Biochemist: What surface does the binder cover on this Faecalicoccus inositol monophosphatase family protein?

The target sequence is MDTKEIKELLQKVREIGEPLKQVKDLHIQSKNGIQDLVTDMDKDTERKLRETLQTFTPECTFIGEEGDQIISDSMWIIDPIDGTTNFINAQEGYAICLAYVKEKQPLLGIVYDVIEDKMYWAYKGKGAFVNDKKVEQALPKRPLSQCVWEASLNTLLVFPKLVDLFKQTRGHRSRGCCSLSIISTALGKTDFYLTEQAKCWDYAAADIFLKECQGISWCKKDYFSCESNLYIAADVQEMIETIKEYL

The starting 65-residue minibinder is SNLTNREVLQVLIAVLEYVRDQGADTDEVHDLLDEFRGQVALPAEEIPPVTPERLRQVDRLQRAY

This is the structural model for those sequences.
Amino acid sequence: MDTKEIKELLQKVREIGEPLKQVKDLHIQSKNGIQDLVTDMDKDTERKLRETLQTFTPECTFIGEEGDQIISDSMWIIDPIDGTTNFINAQEGYAICLAYVKEKQPLLGIVYDVIEDKMYWAYKGKGAFVNDKKVEQALPKRPLSQCVWEASLNTLLVFPKLVDLFKQTRGHRSRGCCSLSIISTALGKTDFYLTEQAKCWDYAAADIFLKECQGISWCKKDYFSCESNLYIAADVQEMIETIKEYL
Amino acid sequence: SNLTNREVLQVLIAVLEYVRDQGADTDEVHDLLDEFRGQVALPAEEIPPVTPERLRQVDRLQRAY
Repeated sequence: MDTKEIKELLQKVREIGEPLKQVKDLHIQSKNGIQDLVTDMDKDTERKLRETLQTFTPECTFIGEEGDQIISDSMWIIDPIDGTTNFINAQEGYAICLAYVKEKQPLLGIVYDVIEDKMYWAYKGKGAFVNDKKVEQALPKRPLSQCVWEASLNTLLVFPKLVDLFKQTRGHRSRGCCSLSIISTALGKTDFYLTEQAKCWDYAAADIFLKECQGISWCKKDYFSCESNLYIAADVQEMIETIKEYL
Repeated sequence: SNLTNREVLQVLIAVLEYVRDQGADTDEVHDLLDEFRGQVALPAEEIPPVTPERLRQVDRLQRAY
């Protein structure tokens, strides 16, 4: 896809995200309860995304949380609403995630923070962008005692030795949204993030952005796994090796 | 997870101590710490499993700070 096609797609993604802003009003008015509402909005959003993506890349298959999971050499990886708990409970801090893969190479990542109207996107070899502005900041690469990190409570319960690691750090943050947590690491707001329950549609888009910001990542299973995968994002490889000592 | 009830409480206590040290010196955090510290001091066979409600409560506090 060329730059013009990418910009057109970004605008379509913004338009597809607009109805999601109404979840607060629909939540109050729904007769079916909030979970049924969220399920319908997920399915609607994925359907609209698939229809749009077909016009740009008619040959691609799809891997998505709500639809069929057809792995191929040329595919889109879709998460229509990453951060569903935030979507339900806070009505913010969620994102639309799209990753374009060609010849098994992740090429284009799109993470759209709907409420903040921030389009995080990156193309392999071309850099990372927030809306129209290229990311130029170097990652801070802080010493461990100054690191800020993110992991969920469930991750700490699965890997309790991580408690000993985080006690050696400056702080903890939690966004409750895998893609936006990876973006935070890519932008130097956190120094590392890990999760034990991510599927490829949770991390692939943000991972492309992370890589274009000179961040590093690791996952335990195949990168394109549709099953839960242990995923780590960090600013330096040494941090990944340090984290792995506590797994 | 294969954690014992004691091991789960130890993780939750560590998380809450961290949250408190980051500025969340609230009655809610102190009450949870008192509850969990009391439970972790029990003989292993008397330690109750942590309820889903308490897990959600700690998760919410961690996310807030």

Structural biologist: Its first and third helices cover a largely nonpolar helical patch, formed by the target's L153, L156, L157, P160, V163 and F166, and reach the adjoining strand at H172 and loop at S174. Every structure and binding outcome here comes from computation, with no measurement behind it.

Biochemist: Taking the starting binder as the parent sequence, what does V11A do?

Structural biologist: The modelled interaction gets much weaker. V11, in the binder's first helix, nestles among the target's L156, L157, P160 and V163. With alanine the binder cannot be placed reliably, perhaps because losing two methyl groups leaves that patch underfilled.

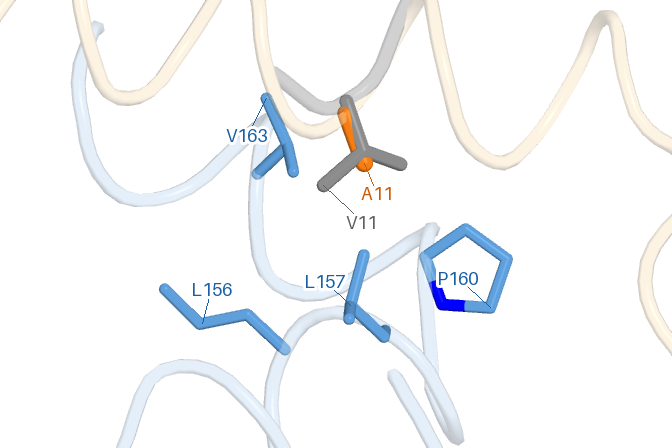
V11A beside the target's L156, L157, P160 and V163, with the old side chain gray, the new one orange and target residues blue. Each close-up shows one of several predicted models, with close polar atoms joined by dashes; the text follows the consensus of the predictions, so the two can differ.

Biochemist: And V15E, one turn along?

Structural biologist: It scores far below the parent sequence. V15 only grazes the target's L153, L156 and F166, and the mutant has no dependable binding position. A carboxylate would probably be costly to bury among those oily side chains.

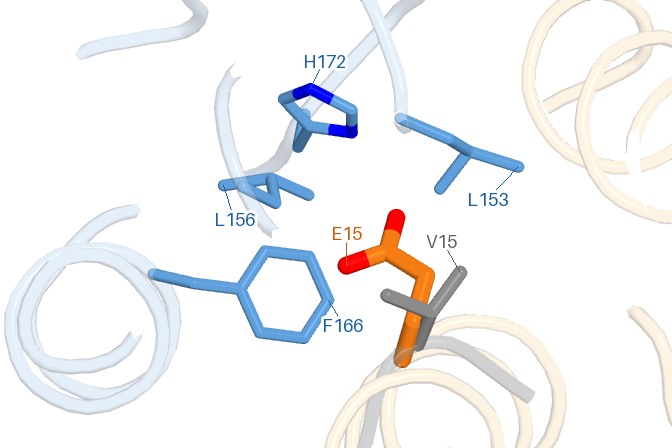
V15E near the target's L153, L156, F166 and H172.

Biochemist: What about Q62E, in the third helix?

Structural biologist: That mutant is predicted to bind more weakly. Q62 touches the target's L153 and H172, and hydrogen-bonds to H172 and the backbone of A151 and L153. With glutamate the placement becomes uncertain, plausibly because it brings a charge into a largely nonpolar site.

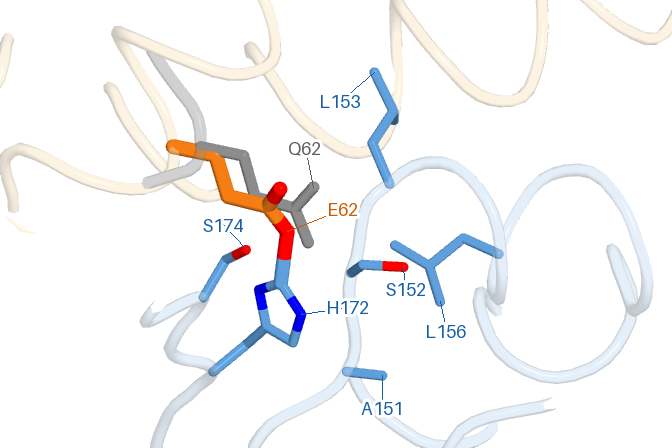
Q62E with the target's A151, L153 and H172.

Biochemist: How does A14D fare?

Structural biologist: It is predicted to be deleterious. The binder's A14 rests against the target's V163. Aspartate keeps that contact and adds a salt bridge to the target's K167, but this apparently cannot repay the cost of putting a charge beside valine.

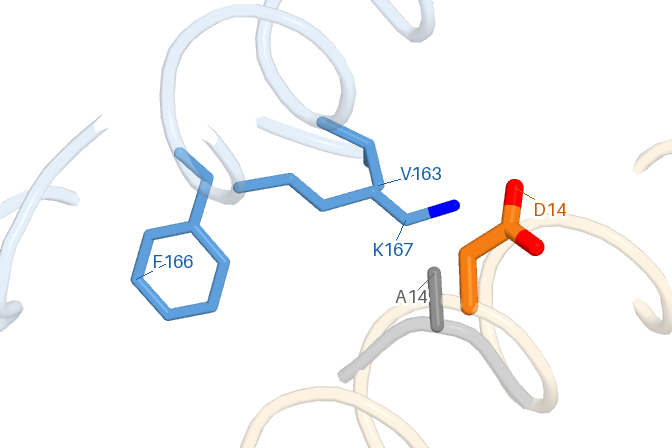
A14D beside the target's V163, F166 and K167.

Biochemist: What happens with L3E/A24G/Q62F?

Structural biologist: The modelled interaction gets much stronger, and this becomes the parent sequence. F62 trades glutamine's hydrogen bonds for contact with the target's W149, S152, L153, L156 and H172. E3 gives up leucine's hold on the target's L157 and P160, while loop position 24 makes no lasting contact either way. The binder's V15 gains L153, and its Y18 loses F166 and a hydrogen bond to G171. Nonpolar packing at 62 is a plausible cause, but the mutations came together, so none can take the credit.

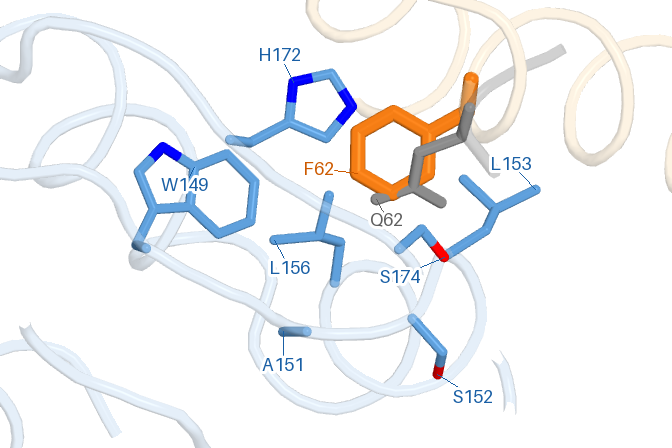
Q62F among the target's W149, S152, L153, L156 and H172.

Biochemist: And F62Y on that background?

Structural biologist: It is predicted to be beneficial and is carried forward. The ring exchanges the target's W149 for F166, and tyrosine hydrogen-bonds to H172 and the A151 backbone, which may explain the gain. The binder's V15 shifts from L153 to F166, which Y18 also regains.

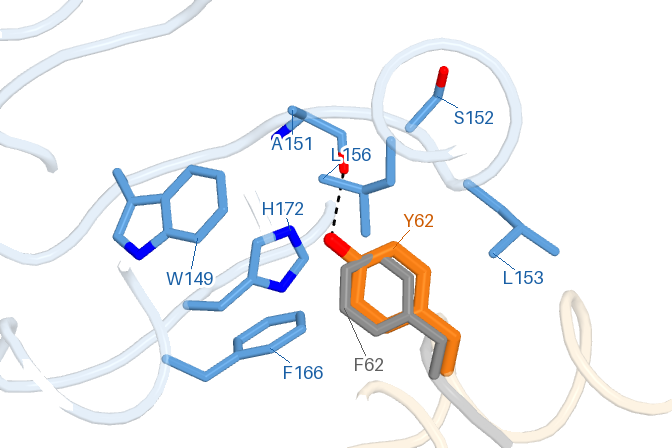
F62Y with the target's W149, A151, F166 and H172.

Biochemist: What does V11S do?

Structural biologist: The mutant is predicted to bind far more weakly. Serine only brushes the target's L156, L157, P160 and V163, where valine sat snugly, although the binder's L12 picks up L157 and V15 picks up L153. As with alanine, too little nonpolar bulk is the likely problem.

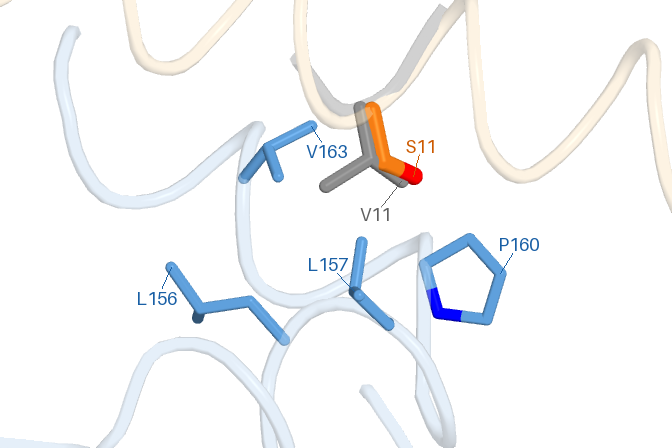
V11S facing the target's L156, L157, P160 and V163.

Biochemist: How about V15Y?

Structural biologist: It scores far below the parent sequence. Valine touches the target's F166, and tyrosine adds L153 and L156. But the binder's Y62 loses those same leucines and its hydrogen bond to A151, suggesting that the two rings compete for space.

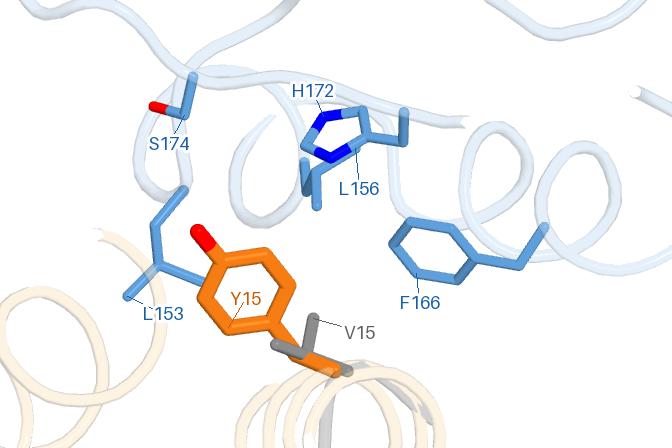
V15Y near the target's L153, L156 and F166.

Biochemist: And V15I?

Structural biologist: That is predicted to be very harmful. Isoleucine keeps the target's F166 and adds L156, while the binder's V58 loses L153 and Y62 loses F166. Even one extra carbon here seems to disturb how the third helix sits.

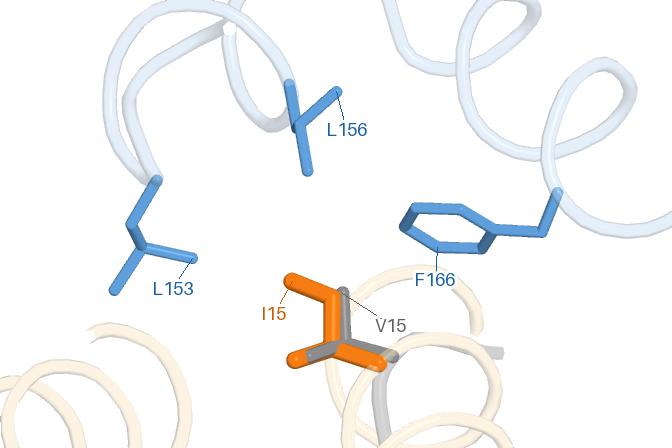
V15I beside the target's L153, L156 and F166.

Biochemist: What comes of E7R/V58K/R63K?

Structural biologist: The modelled interaction gets far weaker, with no trustworthy arrangement of the complex. In the parent sequence, E7 meets the target's P160, V58 meets L153, and R63 skims N86, S174 and G176. Lysine beside L153 may be unfavorable, but the individual mutations cannot be separated.

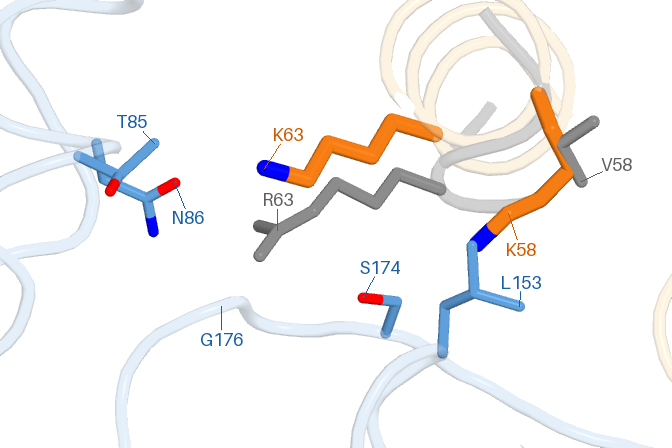
R63K and V58K, laid onto the parent sequence's pose, near the target's N86, L153, S174 and G176.

Biochemist: And E7W alone?

Structural biologist: It is predicted to be strongly deleterious. Glutamate lies against the target's P160, whereas tryptophan finds no stable contact, and the binder's Y62 loses F166. Those changes don't fully explain so large a drop.

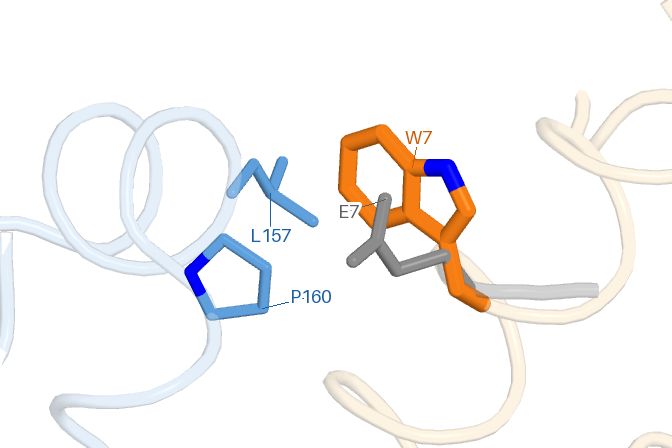
E7W near the target's L157 and P160.

Biochemist: What does L12H do?

Structural biologist: This mutant scores far below the parent sequence. The binder's L12 leans on the target's L153, and with histidine the docking is unresolved. A polar ring is probably a poor substitute in a leucine-to-leucine contact.

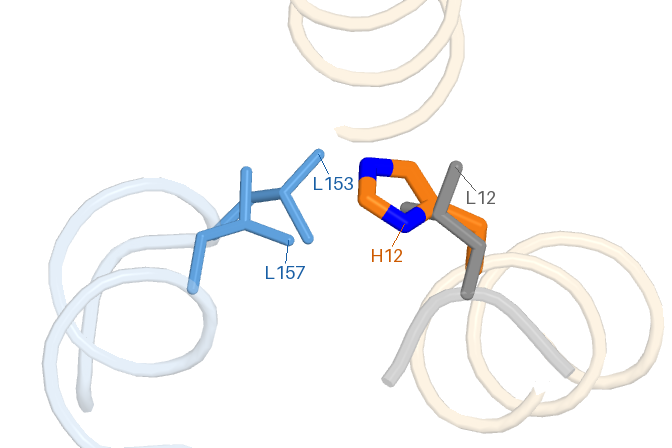
L12H beside the target's L153 and L157.

Biochemist: How does Y62L fare?

Structural biologist: It is predicted to bind more tightly and becomes the parent sequence. Leucine keeps only the target's L153 and H172, shedding tyrosine's hydrogen bonds and its contacts with S152, L156 and F166. The binder's R63 now meets S174. Leucine may simply fit with less crowding, though the contacts alone don't establish that.

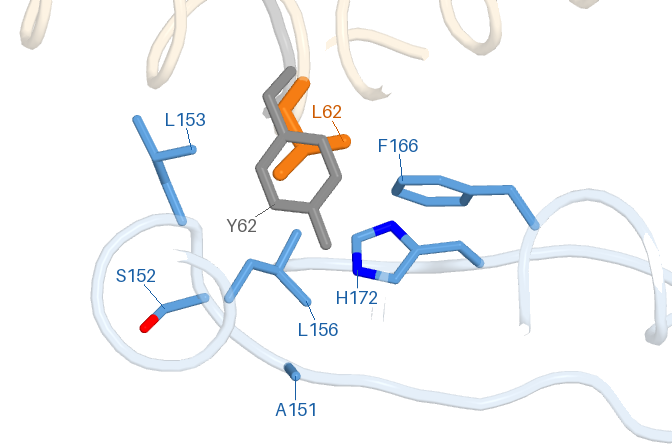
Y62L with the target's A151, L153, F166 and H172.

Biochemist: And Q10E/D31N/L62F?

Structural biologist: The modelled interaction gets much weaker. Binder positions 10 and 31, in the first and second helices, have no persistent target contact before or after. F62 adds the target's W149, S152 and L156, and its backbone hydrogen-bonds to H172. However, the binder's V8 loses L157, Y18 loses F166, and V15 swaps F166 for L153. Phenylalanine already trailed tyrosine, which trailed leucine, so it probably contributes, but the other mutations may too.

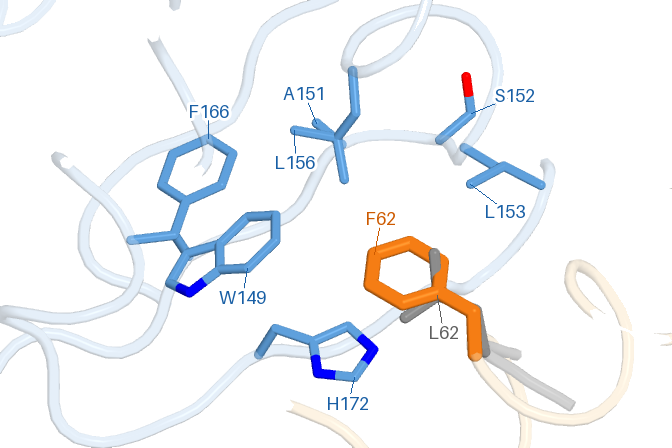
L62F among the target's W149, S152, L153, L156 and H172.

Biochemist: What about D59R?

Structural biologist: It is predicted to be very harmful. D59, in the binder's third helix, touches the target's L153, and arginine leaves the binding position in doubt. Its length or reversed charge could be responsible; that contact doesn't tell us which.

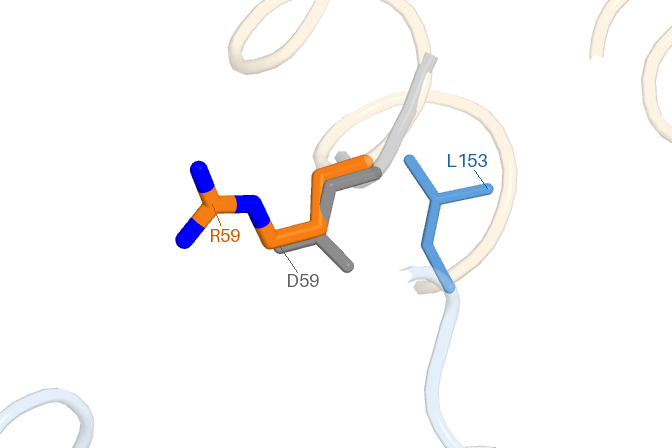
D59R, laid onto the parent sequence's pose, beside the target's L153.

Biochemist: And L62A?

Structural biologist: The mutant is predicted to bind much more weakly, and no convincing complex emerges. Alanine is presumably too short to bridge the target's L153 and H172 as leucine does.

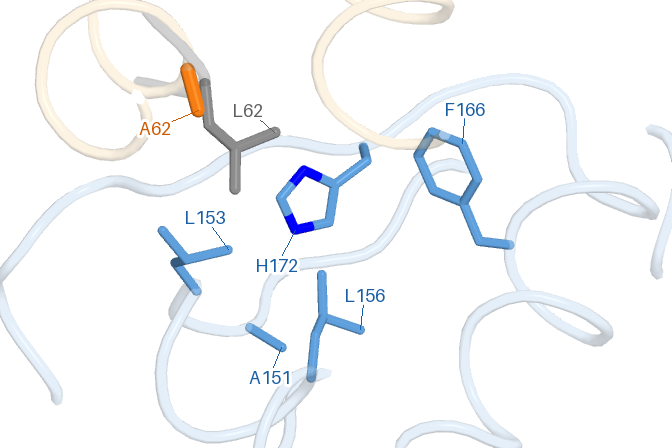
L62A near the target's L153 and H172.

Biochemist: Which design comes out best overall?

Structural biologist: The one carrying L3E/A24G/Q62L relative to the start. It scores far above the starting binder, and its interface is predicted with confidence.

Its sequence is SNETNREVLQVLIAVLEYVRDQGGDTDEVHDLLDEFRGQVALPAEEIPPVTPERLRQVDRLLRAY

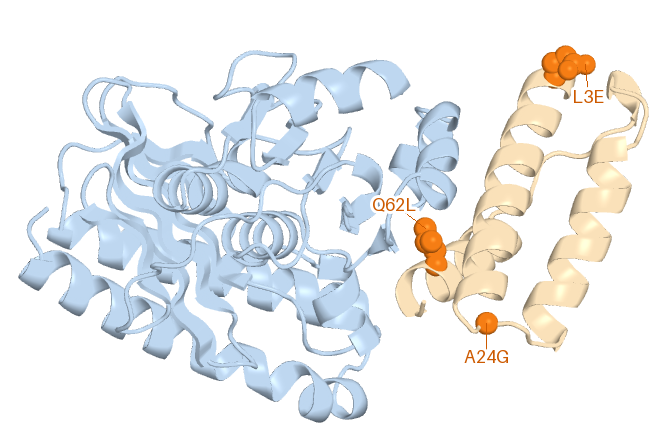
The whole final complex, with the target pale blue, the binder pale orange and side chains that differ from the start as orange spheres.

Biochemist: So what does this target want from a binder?

Structural biologist: The predictions favor closely fitted nonpolar side chains. In the binder's first helix, that means valine at 11 against the target's L156, L157, P160 and V163, leucine at 12 against L153, alanine at 14 against V163, and nothing larger than valine at 15 against F166. In the third, they favor leucine at 62, between the target's L153 and H172, over either aromatic ring or alanine.

The best design also keeps E7 by the target's P160, V8 by L157, and V58 and D59 by L153. Its Y18 touches F166 and hydrogen-bonds to the H172 backbone, while R63 hydrogen-bonds to N86 and the R175 backbone. Of these, only E7 and D59 were changed singly, and the predictions favor them over tryptophan and arginine respectively.

They argue against shrinking binder position 11, putting histidine at 12, or placing a negative charge at 14, 15 or 62. An added contact or salt bridge need not help in these models, especially when neighboring residues lose their own hold.